The target is a lipoyl-binding domain-containing protein from Pseudoalteromonas.

Target sequence: MKFKLLSIGVFALLPTSALPQSLAGKLMISTPGQQYHFATSSGKALRHLVKQGELVLKGEPVISYQDSTHNHTKQVVADSEGIVTELTRGPLVSKGDLLAKLLSPTLLGTFEPANAINNTPNVLWLCDAGQAFKVKVSYESKSMLFITLQLNEYVTKVSDTFKGAKSTTLFTDKEQCVDLLTKNEVLKKLP

Starting minibinder sequence: SKLPEWLLEKASKNGVEIAEDLEKAVEKVEGGDEEEILKAMEKVFEKYGFDKVEAAYMASALLKA

Predicted structure:
Amino acid sequence: MKFKLLSIGVFALLPTSALPQSLAGKLMISTPGQQYHFATSSGKALRHLVKQGELVLKGEPVISYQDSTHNHTKQVVADSEGIVTELTRGPLVSKGDLLAKLLSPTLLGTFEPANAINNTPNVLWLCDAGQAFKVKVSYESKSMLFITLQLNEYVTKVSDTFKGAKSTTLFTDKEQCVDLLTKNEVLKKLP
Amino acid sequence: SKLPEWLLEKASKNGVEIAEDLEKAVEKVEGGDEEEILKAMEKVFEKYGFDKVEAAYMASALLKA
């Protein structure tokens, strides 16, 4: 019978729980960066070169049309990386028309830790709205962390929640964040 | 660069006006500490439609350069 060896193994495999490395502080998240393309001239025969919802890179053409003023094909190109959220229907173009709207795939934020930190991880985790969001630390200046999140996973509500500076905790381990979300779901179900 | 390209593009749309306003704002706080200078720069960016986060990004990056 494997009595003491199993018990000792279990005891030795229960290390002292390290305190979760988490950072309390104030988080503020910007609205998603927007890129607008307005017609600089009238035209016709507008064509979409990309689809709504598509991620485009800097310099990628998104719309073409026949410029009536200069009688040649004009292309509208992305000024920076963006997700296409709006494309004008066409085929006619009036000067000043909104032709395309793009949304930055990267959401910006600032995090002001409540306490001084010596070794900030490159990645942290935000638990909000039933989700764990990966937070990348871009750089640090004057005890402020400049952070980013990717928009590809239900992130728009996060920007609304943190439009103004709000006290929160960022976690160094995704599992701590997931464990917290799981506990909150169980507690909500209890009468 | 530590700044996203779209943020740099946003700044470039009013680049001359922003640069002129920054020069004036920094001059008004000449002799101020770094925090006073940063706050003055942030107010300029907010005037041109940068939110508080974006303005902090721009001001911090410019002061470190």

All structures and binding effects here are computed predictions, not experimental measurements.

Problem: Does Glu9Asp + Tyr57Phe reduce the binder's affinity for the target?

Solution: No, predicted affinity seems steady. In helix 1, Glu9 lies against the target's like-charged Asp79, and the shorter Asp loses that contact. In helix 3, Phe57 gives up the hydrogen bond to the target's Ile147 backbone but stays against Leu108, Tyr139 and Phe146. Either both swaps matter little or they cancel. The starting sequence remains the working design.

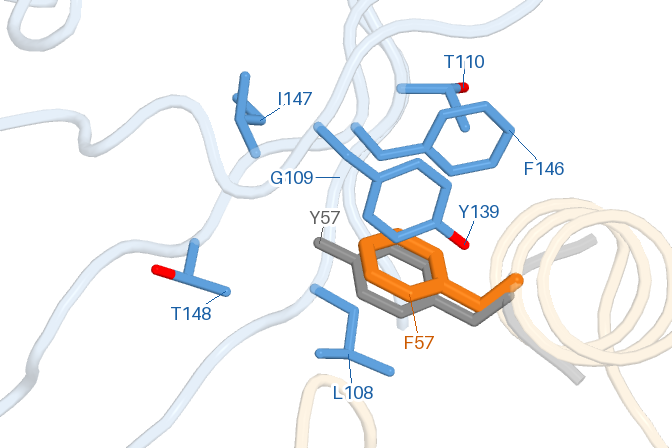
Tyr57Phe near the target's Leu108, Tyr139, Phe146 and Ile147, with the old side chain gray, the new one orange and target residues blue. Throughout, dashed lines are the polar contacts of just the one model drawn; a bond that most other predictions lack is treated as absent in the text.

Problem: Can you tell me whether Glu5Trp + Val53Lys improves or worsens binding?

Solution: It worsens predicted binding greatly, and neither swap is kept. Glu5, in helix 1, forms a salt bridge with the target's Lys58. Val53, in helix 3, nestles among the target's Met28, Ile29, Ser30, Leu108 and Gly109. The variant cannot be placed reliably. Burying a long, charged side chain there is plausibly costly, but the lost acid could also matter.

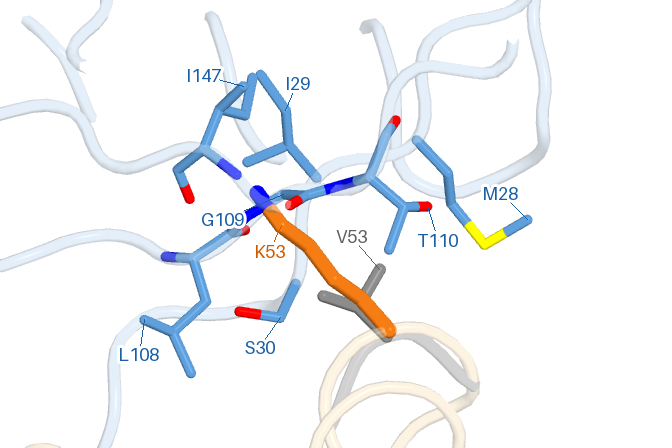
Val53Lys, overlaid on the earlier design's pose, near the target's Met28, Ile29 and Leu108.

Problem: In which direction does Lys2Ser + Glu9Gly push binding?

Solution: Nowhere; predicted binding stays put, as does the working design. Neither Lys nor Ser at position 2, in the opening loop, makes lasting contact with the target. Gly9 no longer reaches the target's Asp79, again suggesting that Glu9 contributes little.

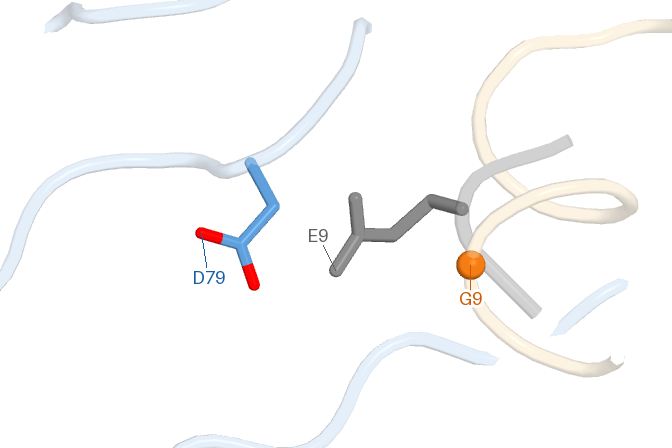
Glu9Gly beside the target's Asp79.

Problem: Does Asp51Trp + Ala56Val sacrifice binding strength?

Solution: Yes, much of the predicted strength is sacrificed, so the pair is dropped. Asp51, in the loop before helix 3, touches the target's Ser30 and hydrogen-bonds to the Thr31 backbone, while Ala56 rests against the target's Phe146. The variant has no dependable bound arrangement. Both swaps add bulk, so crowding at either site is possible.

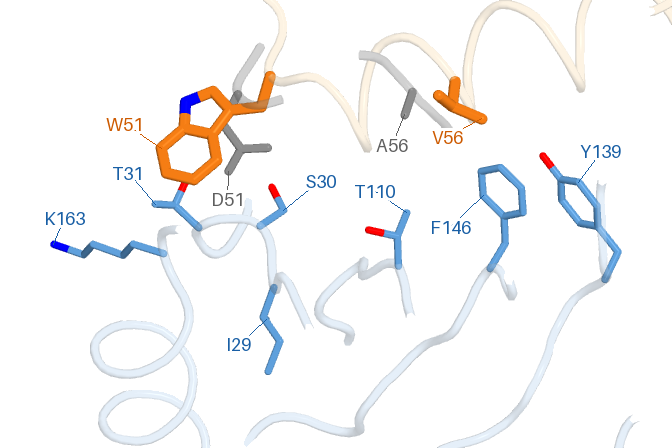
Asp51Trp + Ala56Val near the target's Ser30, Thr31 and Phe146.

Problem: Could Trp6Tyr + Glu9Asn weaken the interaction with the target?

Solution: Unlikely; it is predicted to strengthen it, and this variant becomes the working design. In helix 1, Tyr6 keeps Trp's contacts with the target's Gly33, Ser104 and Leu108, though not the hydrogen bond to Ser104. Neutral Asn9 replaces a like-charge encounter with a hydrogen bond to the target's Asp79 backbone, and the binder's Leu7 now reaches the target's Leu108. The new bond may help, but this round cannot separate the swaps.

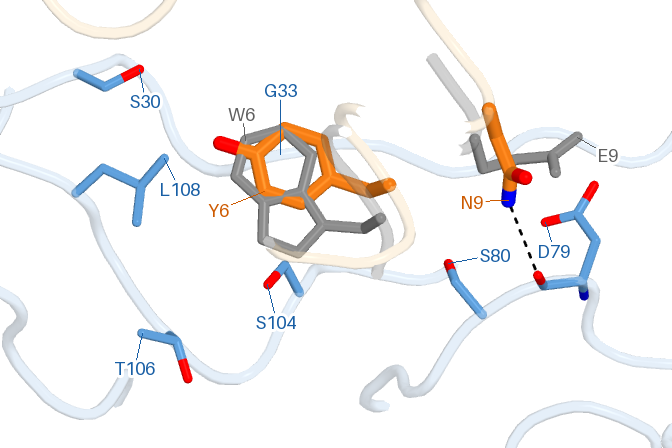
Trp6Tyr + Glu9Asn near the target's Gly33, Asp79, Ser104 and Leu108.

Problem: What would you expect if Glu34Arg were applied to the binder?

Solution: Expect far weaker binding; the swap is discarded. Glu34, in helix 2, lies against the target's Lys142, whereas Arg only grazes the target's Ser141. The binder's Glu5 also loses its close fit against the target's Lys58. A positive charge next to Lys142 is probably unwelcome.

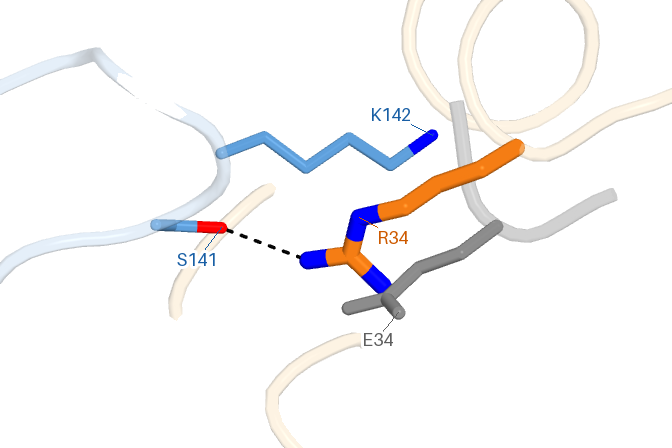
Glu34Arg near the target's Ser141 and Lys142.

Problem: Does Glu54Ser reduce the binder's affinity?

Solution: Yes, predicted affinity seems to fall steeply, so Glu54 stays. This helix 3 residue only brushes the target's Ser30 and Thr31, and Ser just as lightly brushes Ser30 and Leu108. The binder's Glu34 also parts from the target's Lys142. These small changes do not explain so large a loss.

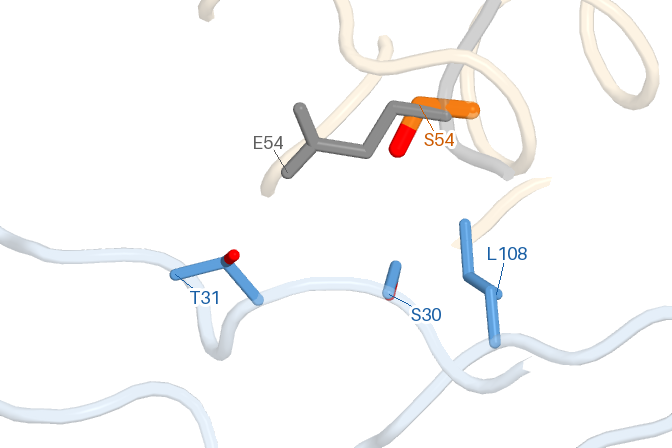
Glu54Ser near the target's Ser30, Thr31 and Leu108.

Problem: Does Ser60Leu + Lys64Trp improve or worsen binding?

Solution: Neither; it looks neutral in the prediction and is not adopted. In helix 3, Leu60 meets the target's Tyr139 and Phe146, as Ser does. Trp64 leans on that same Tyr139, which Lys only skims, while the binder's Glu34 loses the target's Lys142. This aromatic surface seems to tolerate extra bulk without a net reward.

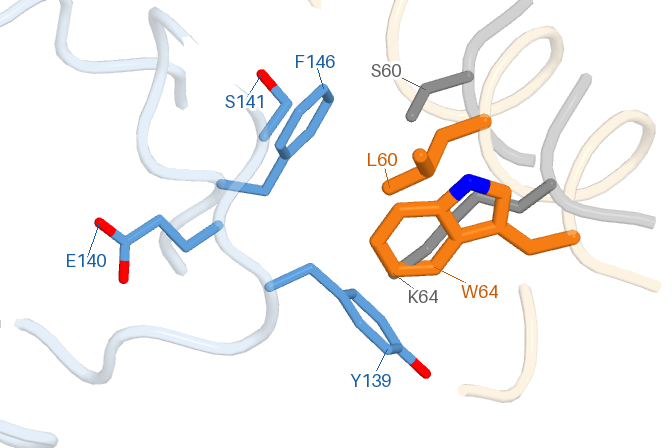
Ser60Leu + Lys64Trp near the target's Tyr139, Glu140 and Phe146.

Problem: In which direction does Val53Ile push binding?

Solution: Sharply downward in the prediction, so Val53 stays. Val fits among the target's Met28, Ile29, Ser30, Leu108 and Gly109, but with Ile no convincing complex emerges. Ile is similarly hydrophobic and just one carbon larger, suggesting a site with no room to spare.

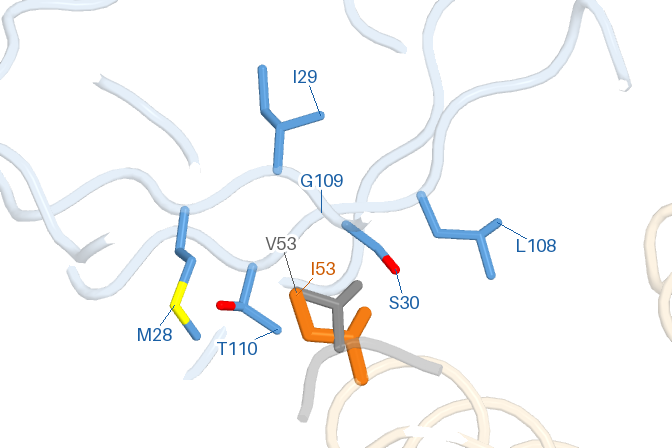
Val53Ile among the target's Met28, Ile29, Ser30, Leu108 and Gly109.

Problem: Does Glu5Asp + Glu35Asp sacrifice binding strength?

Solution: No, predicted strength improves, and both swaps enter the working design. Asp5 preserves Glu's salt bridge to the target's Lys58 and its contact with Ser80. In helix 2, Asp35 loses Glu's faint touch on the target's Lys142, and the binder's Ser60 slips off the target's Tyr139. Both swaps shorten an acid while keeping its charge, but the contacts leave the gain unexplained.

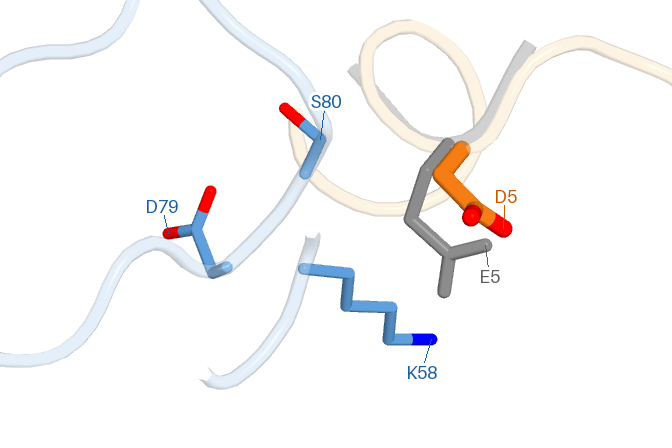
Glu5Asp near the target's Lys58, Asp79 and Ser80.

Problem: Could Asp5Leu + Asp51Ser weaken the interaction?

Solution: Yes, it likely weakens it severely, and the pair is rejected. Asp5 pairs with the target's Lys58, and Asp51 hydrogen-bonds to the target's Ser30 and the Thr31 backbone. Without these acids, the binder's placement becomes uncertain. Leu cannot form a salt bridge, and Ser may be too short to stand in for Asp; either could account for the loss.

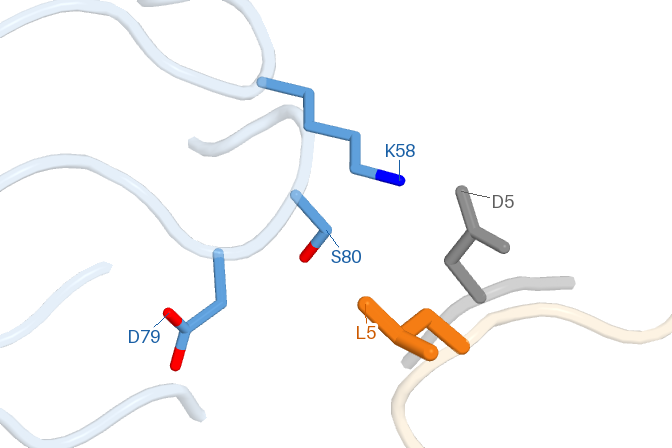
Asp5Leu near the target's Lys58, Asp79 and Ser80.

Problem: What would you expect from Tyr57His?

Solution: Expect stronger binding, probably; His57 joins the working design. Like Tyr, it touches the target's Leu108 and Phe146 and hydrogen-bonds to the Ile147 backbone. It also fits against Ile147 and bonds to the Gly109 backbone. A compact ring with two nitrogens may suit these strand backbones better than Tyr or Phe.

Elsewhere, the binder's Pro4 gains the target's Thr106, and its Glu34 bonds to the target's Tyr139. The gain comes despite the binder losing its Asp5 salt bridge, its Asn9 hydrogen bond and Tyr6's contact with the target's Leu108.

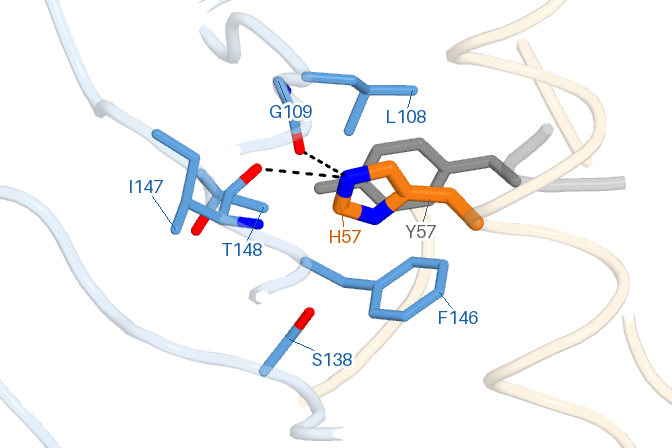
Tyr57His near the target's Leu108, Gly109, Phe146 and Ile147.

Problem: Does Glu34Met + His57Tyr reduce the binder's affinity?

Solution: Yes, predicted affinity seems to decrease, so the working design stands. Met34 loses Glu's hold on the target's Tyr139 and Ser141 and merely skims Lys142. Tyr57 loses the bond to the target's Gly109, and the binder's Asp35 loses its bonds to the target's Ser141 and Ser143, although the helix 1 contacts lost last round return. That round suggests undoing His57 is costly; Met34's share is unknown.

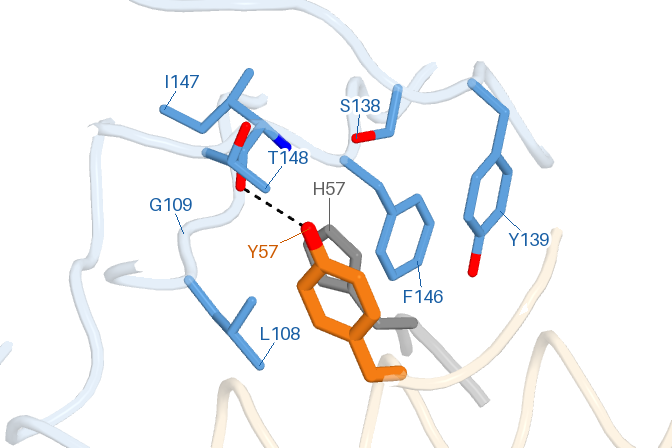
His57Tyr near the target's Leu108, Gly109, Phe146 and Ile147.

Problem: Does Glu36Lys + Ser60Val improve or worsen binding?

Solution: It improves predicted binding, and both swaps are kept. Position 36, in helix 2, makes no lasting target contact with either residue. Val60 meets the target's Tyr139 and Phe146, as Ser does. The binder's Lys2 now reaches the target's Ser138 and Tyr139, while its Glu34 loses Tyr139 and its Asp35 loses the bond to Ser141. A compact hydrophobic side chain may suit the aromatic rings, but neither swap is tested alone.

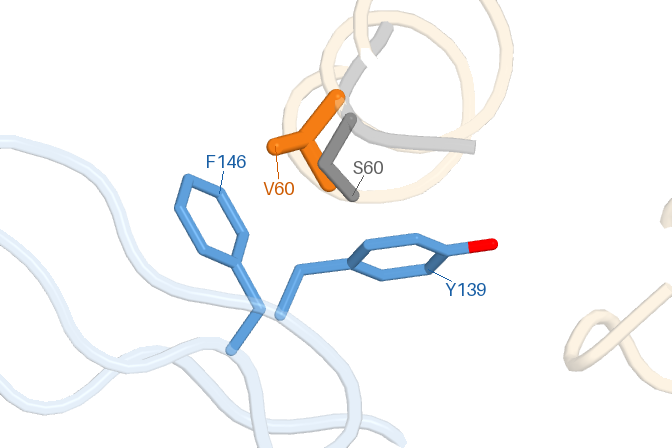
Ser60Val beside the target's Tyr139 and Phe146.

Problem: In which direction does Asp33Leu + Val53Ala push binding?

Solution: Far downward in the prediction, and neither swap is kept. Asp33, in the loop before helix 2, forms a salt bridge with the target's Lys142, which Leu cannot. Ala53 would probably underfill the space Val occupies by the target's Met28 and Leu108. No reliable bound structure emerges, and either swap could be responsible.

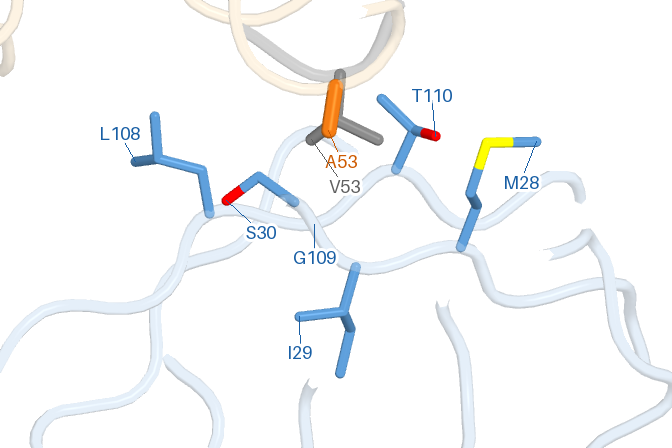
Val53Ala, overlaid on the earlier design's pose, near the target's Met28, Ile29 and Leu108.

The best design overall carries Glu5Asp + Trp6Tyr + Glu9Asn + Glu35Asp + Glu36Lys + Tyr57His + Ser60Val. It is predicted to bind far better than the start, with a confidently modelled interface.

Final sequence: SKLPDYLLNKASKNGVEIAEDLEKAVEKVEGGDEDKILKAMEKVFEKYGFDKVEAAHMAVALLKA

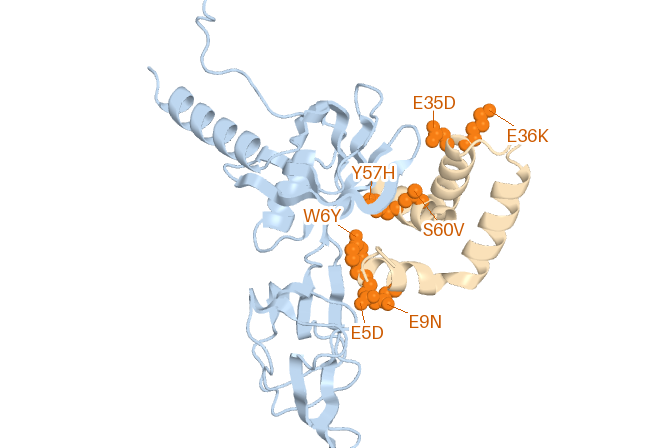
The whole final complex, with the target pale blue, the binder pale orange and side chains that differ from the start as orange spheres.

Against this target, the predictions favor a closely fitted helix 3. They favor Val at binder position 53, by the target's Met28 and Leu108, and His at 57, bonding to the target's Gly109 and Ile147 backbones. With less certainty, they favor the binder's compact Ala56 and Val60 on the aromatic patch formed by the target's Tyr139 and Phe146.

Around this core, they favor acids at binder positions 33 to 35, near the target's Ser141 to Ser143, and at 51, by the target's Ser30 and Thr31. In helix 1, the binder's Asp5, Tyr6 and neutral Asn9 suit the target's surface around Asp79, Ser80 and Ser104. Most of this evidence comes from paired swaps. The clearest things to avoid in the binder are extra bulk at 53, even Ile, a positive charge at 34, and Ser in place of Glu54, despite how little that residue touches the target.